User: The target is a BrnT family toxin from Gammaproteobacteria.

Target sequence: MEIEEYWELLIKLKTLIKELPPEKFNKELSSIGVDNDRITKLFHLIKNDEFHHGEQIDVSLFLLKHILPNDYERLVVKERIGSSNELYEFDPVKNGQNIIKHGISFSEVVSYSQRFGTLIVPCPDEHDGERNVIFSDLSATRCNRKLSFPLPKVEEQAESYVISIVQSKAGKFRFISSRVMSRSRHKKTLKNALKNIYPNDNDAQEEFIDRCLEILKDNLFKVA

Starting minibinder: MTPEEFLKEFEEAKKKYGKVELAFKLDPNGNAKVYLIADGKISASIDISAEEALELLEKIPKI

The two are predicted to dock like this:
């Protein structure tokens, strides 16, 4: 990535955001699932030089791709694989999108896996190649502590885990999305993902699913 | 790799780096792949049943 080219595009992007109202871009960004209120808040923070994030490069790449697509396409290295871990990878643009949509970076999920164990199960009813679900025993408040951009108030969750959708690719798991989810959705997801284990013994199947939920709850993967 | 060999790799990596990461991948038929990640790299992996993977996990917390 050419540093000078990237900096020039960031200046152009910031100038455009300062000059135009957020409503100018709402249709484009809403069609990919970013709430209008979150876009408005993000742009107010950027306009006032108040948006700070450890991974704001990825947020900037997402915004460049969608607001200045012709300029984005001229970047020499626009789709870098990000991760500090051999098992995981992610597209920086998708990471930026996830930070805006859900307030959680894929790097945070990977970092939590270094502190706590990770459970990976098949994604139910998925047809886009081999997809998996990752369960992370993470306090939602840990995801917010360095953001000036808050988590969405999704489902009023007091007790939530982060669920990540990933795709298996070349021996790695590529992050698609990460978000805070309710406890009931965790159990439903596990039941659907593991429905073929013990197919003739419903009691054994339920016991195994309950064991998986206990692992998530008790942080059993924590290495003492 | 045997579960005993995996546990040896775990102890060696934990001693060398102070901290390690485990990841458990389960499939719908009750098979598992367990990854040992140390210093950001996959140091070992083992293909075992889901039941064996849970038993392996129980041995780790006792250390």
């Amino acid at each position: 990535m050419e540093i000078e080219e990237y900096w020039e595009l960031l200046i152009k992007l910031k100038t455009l955001i300062k000059e135009l109202p957020p409503e100018k871009f709402n249709k484009e960004l809403s069609s990919i699932g970013v709430d209008n209120d979150r876009i408005t808040k993000l742009f107010h923070l950027i306009k006032n030089d108040e948006f700070h994030h450890g991974e704001q490069i990825d947020v900037s790449l997402f915004l460049l791709k969608h607001i200045l697509p012709n300029d984005y396409e001229r970047l020499v290295v626009k789709e870098r694989i990000g991760s500090s871990n051999e098992l995981y990878e992610f597209d920086p643009v998708k990471n930026g999108q996830n930070i805006i949509k859900h307030g959680i970076s894929f790097s945070e999920v990977v970092s939590y896996s270094q502190r706590f164990g990770t459970l990976i199960v098949p994604c139910p009813d998925e047809h886009d190649g081999e997809r998996n679900v990752i369960f992370s025993d993470l306090s939602a408040t840990r995801c917010n502590r360095k953001l000036s951009f808050p988590l969405p108030k999704v489902e009023e969750q007091a007790e939530s885990y982060v669920i990540s959708i990933v795709q298996s690719k070349a021996g790695k798991f590529r992050f698609i999305s990460s978000r805070v989810m309710s406890r009931s959705r965790h159990k439903k997801t596990l039941k659907n993902a593991l429905k073929n284990i013990y197919p003739n013994d419903n009691d054994a199947q339920e016991e195994f699913i309950d064991r998986c939920l206990e692992i998530l709850k008790d942080n059993l993967f924590k290495v003492a | 790799m045997t579960p005993e060999e995996f546990l040896k790799e775990f102890e060696e990596a934990k001693k060398k780096y102070g901290k390690v990461e485990l990841a458990f991948k389960l499939d719908p038929n009750g098979n598992a792949k367990v990854y040992l990640i140390a210093d950001g790299k996959i140091s070992a992996s083992i293909d075992i049943s889901a039941e064996e993977a849970l038993e392996l996990l129980e041995k780790i917390p006792k250390i």

Model: All structures and outcomes here come from predictions, with no measured affinities behind them.

User: The first round is F10I/E21H. The binder's F10, in its first helix, rests against target V223. E21, on its first strand, hydrogen-bonds to target N85 and lies against S113 and Q114. What happens?

Model: Computed binding holds steady, so the start remains the reference. I10 only grazes V223. H21 gives up the N85 bond but bonds to the target backbone at Q114 and R115, which may compensate.

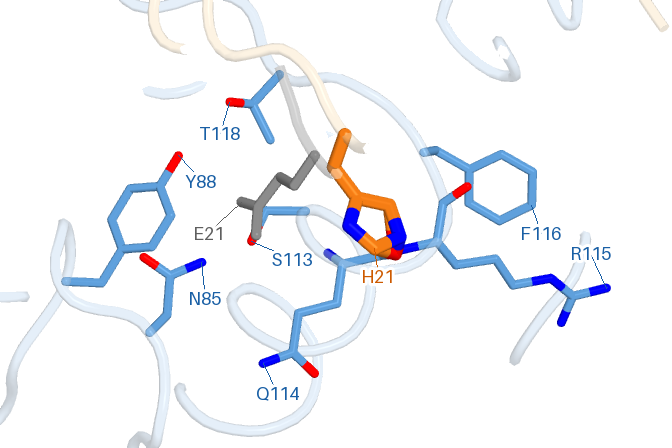
E21H near target N85, Q114 and R115, with the old side chain gray, the new one orange and target residues blue. Each close-up shows one of several predicted models, with close polar atoms joined by dashes; the description keeps to bonds found in a majority of the models.

User: What about E21L/L26V? E21 has that bond to N85. L26, on the same strand, nestles against target L119, L194 and F208 and pairs its backbone with I120.

Model: Computed binding goes down sharply, and the pair is dropped. No reliable bound arrangement emerges, so there are no new contacts to read. Leucine cannot make E21's side-chain bond, and valine may be too short for the hydrophobic patch, but either swap could be responsible.

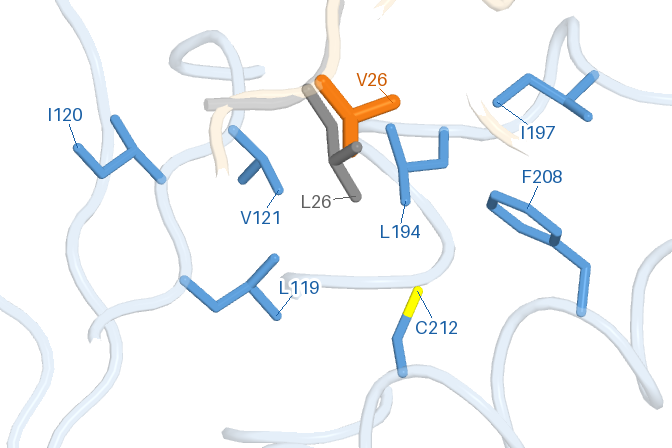
L26V beside target L119, L194 and F208.

User: Next is P28M/G40P, both in binder loops. P28 touches target P122, and G40 makes a backbone hydrogen bond with target E86.

Model: There is no real change in computed binding, and the reference stays. M28 still meets P122, while P40 keeps the E86 bond and adds contact with N85. Both loops seem to accommodate these shapes without profiting.

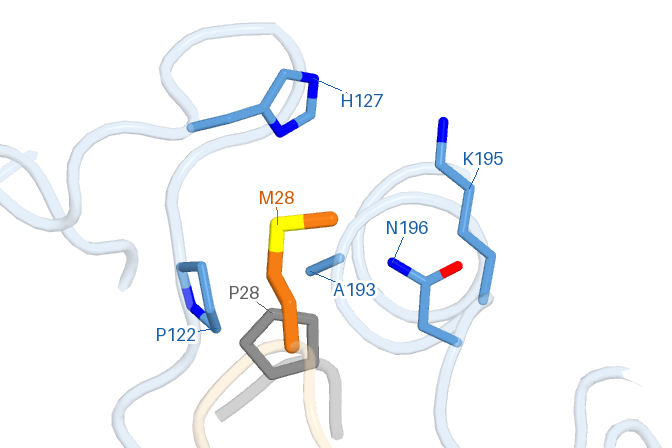
P28M near target P122 and N196.

User: And F24W/K25Y, on the first strand? F24 pairs its backbone with target T118 and I120 and leans on L119 and F221. K25 lies against target I120 and F173.

Model: Computed binding goes up, making this the new reference. W24 keeps the backbone pairing and L119, and trades F221 for G117, T118, C212 and I215. Y25 covers I120 and P122. The larger rings probably bury more hydrophobic surface on both faces of the paired strands, though their shares can't be separated.

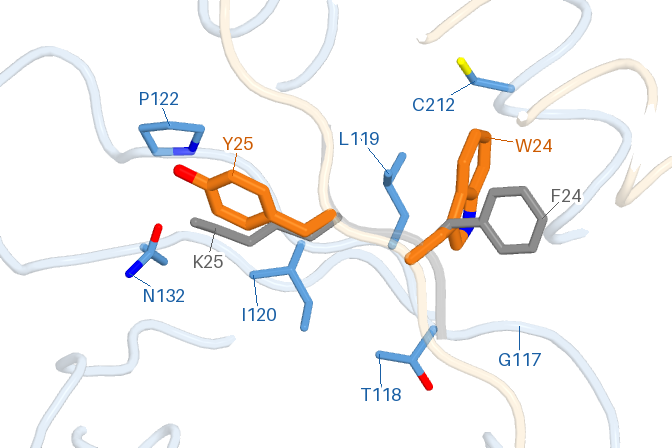
F24W/K25Y among target T118, L119, I120, P122 and C212.

User: How does Y25P/Y35F do? Y25 covers target I120 and P122, and Y35, on the binder's second strand, touches target L87.

Model: It sends computed binding down and is discarded. F35 still touches L87, while P25 meets I120 and F173 but loses P122. Proline is the likelier cause, since it removes the aromatic ring and lacks the backbone NH that a strand normally uses for pairing.

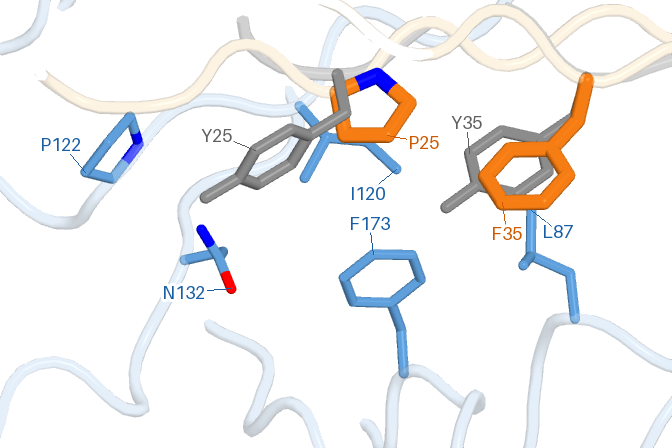
Y25P/Y35F with target L87, I120, P122 and F173.

User: Now E58D/I63N. E58, in the binder's second helix, forms a salt bridge with target R211. I63, at the chain's end, brushes target V223.

Model: Down goes computed binding, and the reference stands. D58 still bridges to R211, and N63 skims R115 and K222. However, the binder's E51 loses the salt bridge it makes to R211 in the reference. The shorter aspartate may draw the arginine away from E51, although losing a hydrophobic residue at 63 could also matter.

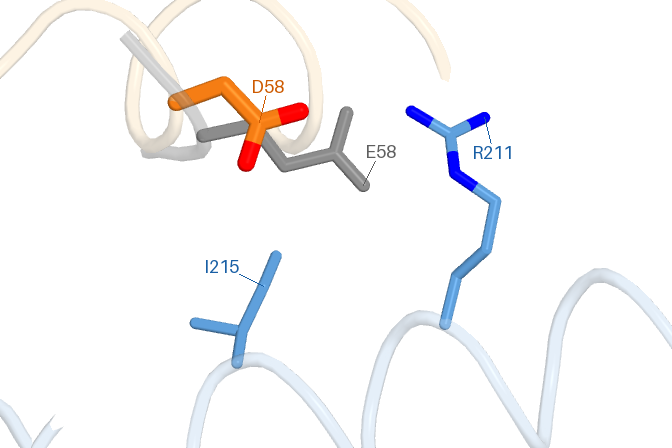
E58D beside target R211 and I215.

User: What of L26F/A50E? L26 sits against target L119, L194 and F208, and A50, in the second helix, also touches F208.

Model: Computed binding goes down, so neither swap is kept. F26 retains L119 and F208 and reaches I197 and C212, but leaves L194. E50 lies against Y198 and F208. The ring may be too bulky here, or a charge may be costly beside that hydrophobic surface.

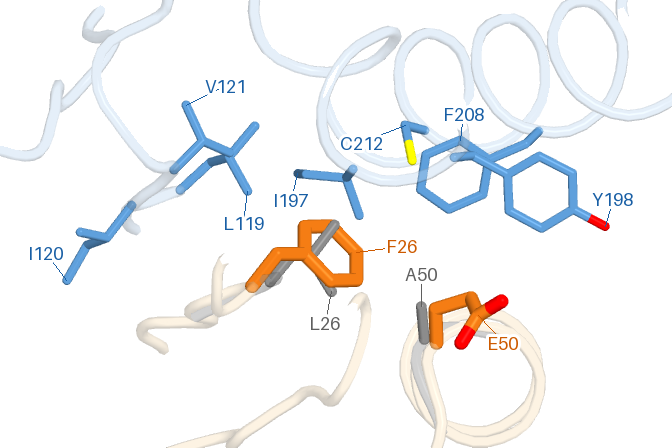
L26F/A50E near target L119, I197, Y198, F208 and C212.

User: Then E21Q/K41Y. E21 bonds to target N85, and K41, on the binder's third strand, rests on target E86.

Model: Computed binding stays level, as does the reference. Q21 keeps the N85 bond and adds one to the backbone of V110, while Y41 hardly reaches E86. This suggests that a neutral polar side chain can serve at 21.

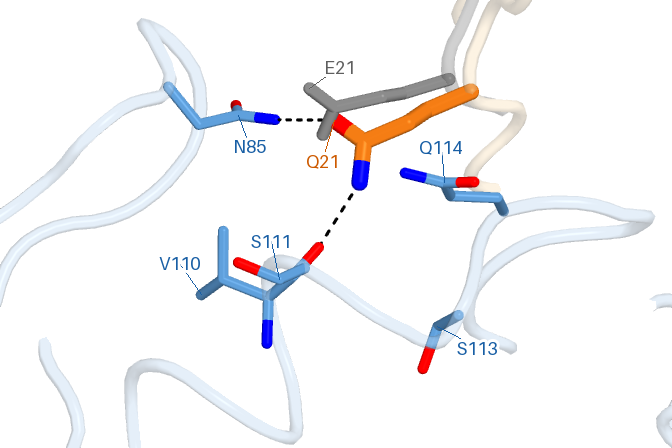
E21Q near target N85, V110 and Q114.

User: How about W24F/Y25L? W24 touches target G117, T118, L119, C212 and I215, and Y25 covers I120 and P122.

Model: With these swaps computed binding goes down, so W24 and Y25 stay. F24 keeps the backbone pairing but loses the tryptophan's packing, and L25 holds only I120. Strand pairing alone apparently cannot replace the surface that the larger rings cover.

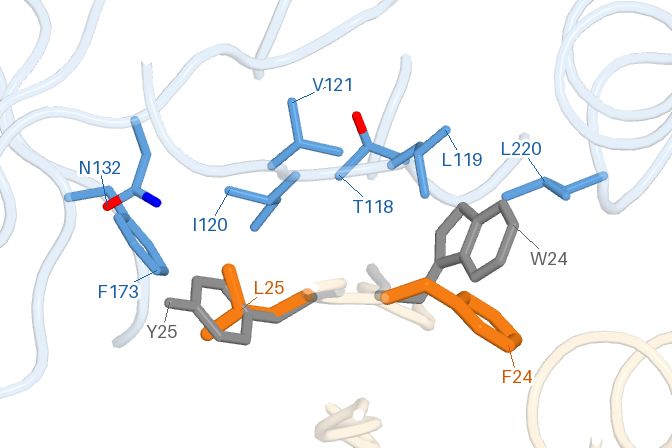
W24F/Y25L beside target T118, L119 and I120.

User: What does P28N/P61R do? P28 is the loop residue by target P122. P61, late in the second helix, has no consistent target contact.

Model: It takes computed binding up and becomes the reference. N28 touches target N196, and R61 lies along D218 and L220, forming a salt bridge with D218. The long, positive side chain plausibly extends the interface to that acidic residue, and removing prolines may let the backbone settle. Neither swap is tested alone.

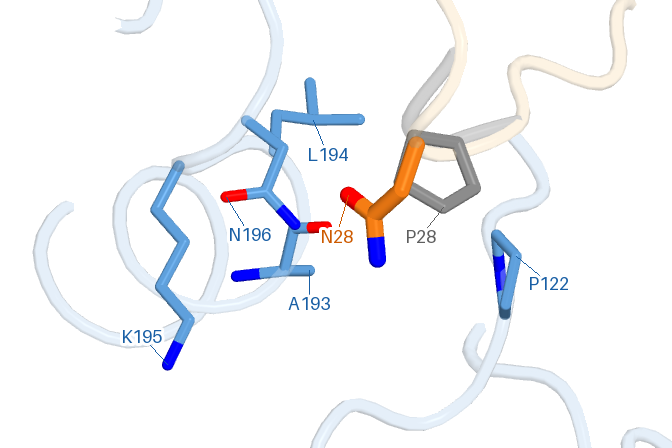
P28N near target P122, K195 and N196.

User: Next comes K14M/A23P. K14, in the first helix, grazes target K222. A23, on the first strand, lightly touches target L87, Y88, T118 and I120.

Model: Computed binding is essentially unmoved, and the reference carries on. M14 makes no lasting contact. P23 presses against L87, but the binder's L22 loses its backbone bond to T118, so gain and loss may cancel.

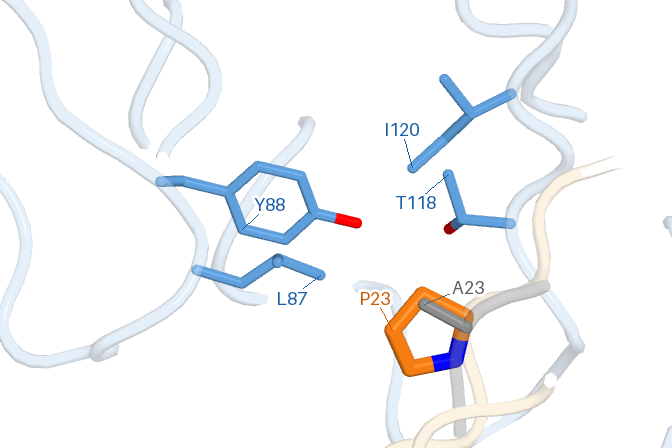
A23P among target L87, Y88, T118 and I120.

User: And A23P/I37V? A23 has those same light contacts, and I37, on the second strand, lies against target N85 and L87.

Model: Again computed binding is flat, with no new reference. P23 meets L87 and the L22 bond to T118 disappears as before, while the smaller V37 only skims N85. R61 also loses its bridge to D218, which cautions against crediting that bridge alone for the earlier gain.

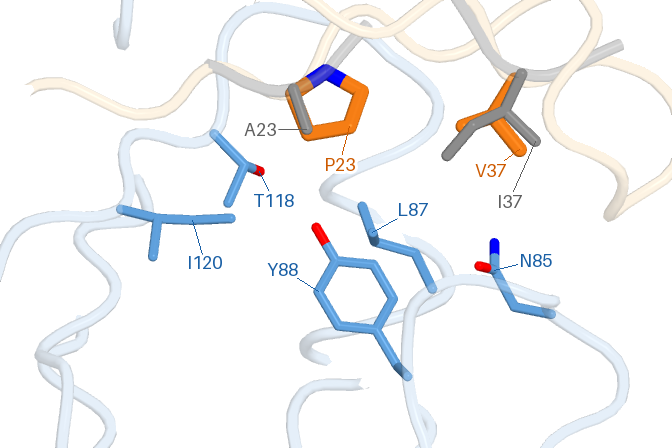
A23P/I37V near target N85, L87 and T118.

User: What about L7I/L26I? L7, in the first helix, has no regular target contact. L26 fits against target L119, L194 and F208.

Model: No clear shift appears in computed binding, so the reference is retained. I7 likewise makes no regular contact, and I26 keeps leucine's partners and the backbone bond to I120. An aliphatic side chain of the same size seems to fit equally well.

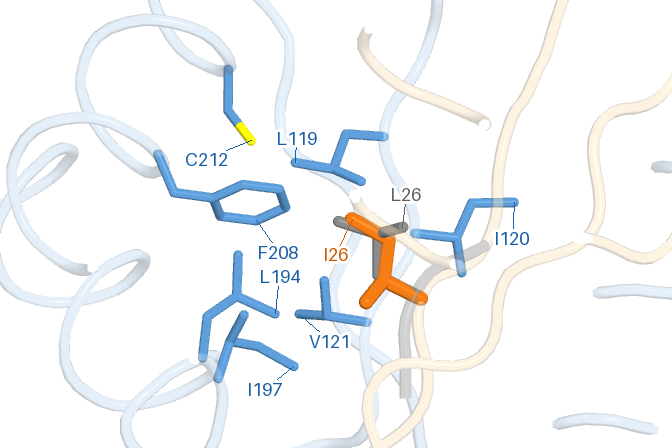
L26I with target L119, I120, L194 and F208.

User: And L26I/G30A? L26 sits in that hydrophobic patch, and G30, on the second strand, brushes target I197.

Model: Computed binding remains about the same, and the swaps are set aside. I26 again preserves the patch contacts. A30 still only brushes I197, so its methyl group probably buries little.

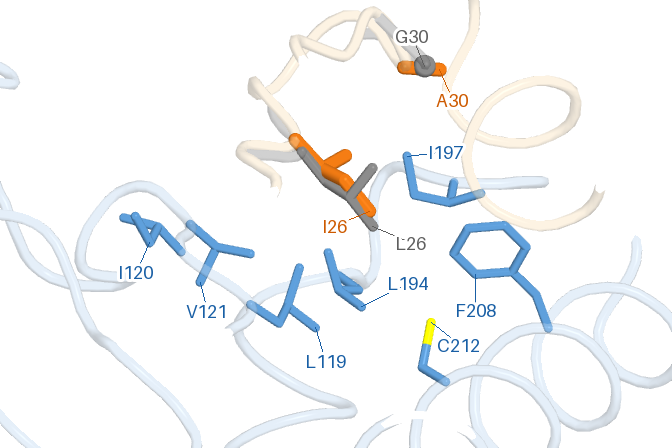
L26I near target L119, L194, I197 and F208.

User: How does L26I/K59R fare? L26 has the same partners, and K59, in the second helix, makes no stable target contact.

Model: It leaves computed binding about where it was, and the reference is unchanged. I26 keeps L119, L194 and F208, and R59 finds no stable partner. Exchanging similar residues away from the target presumably changes little.

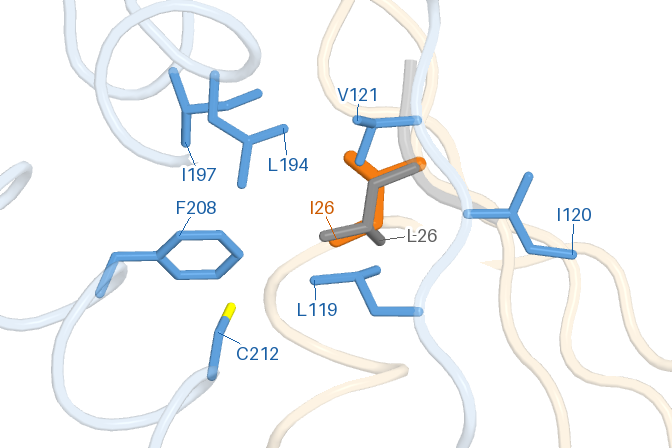
L26I beside target L119, V121, L194 and F208.

User: Which design comes out best overall?

Model: The one carrying F24W/K25Y/P28N/P61R. Its computed binding is far above that of the start, and its interface is predicted with confidence.

Final sequence: MTPEEFLKEFEEAKKKYGKVELAWYLDNNGNAKVYLIADGKISASIDISAEEALELLEKIRKI

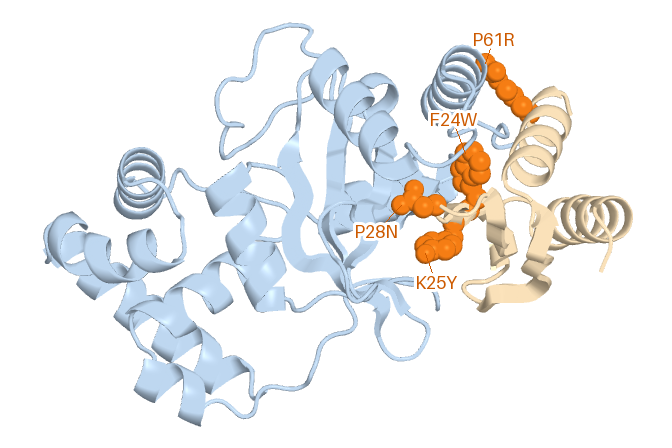
The final complex, with the target pale blue, the binder pale orange and side chains that differ from the start as orange spheres.

User: So what does this target want from a binder?

Model: The predictions favor a strand that pairs with target T118 and I120 through binder positions 22, 24 and 26. On it, they favor tryptophan at 24 against L119, C212 and I215, tyrosine at 25 over I120 and P122, and leucine or isoleucine at 26 against L119, L194 and F208. Position 21 accepts polar E, Q or H.

In the second helix, the favored design sets small A50 and hydrophobic L54 against target F208, and L57 against I215. Glutamates at 51 and 58 engage target R211, and arginine at 61, which arrives together with N28, meets D218. Binder residues 35, 37 and 40 to 42 cover the target loop from N85 to L87.

The predictions disfavor shrinking the rings at 24 and 25, proline at 25, and the pairs E58D/I63N, L26F/A50E and especially E21L/L26V. Every swap comes with a partner, so blame for any single residue remains an inference.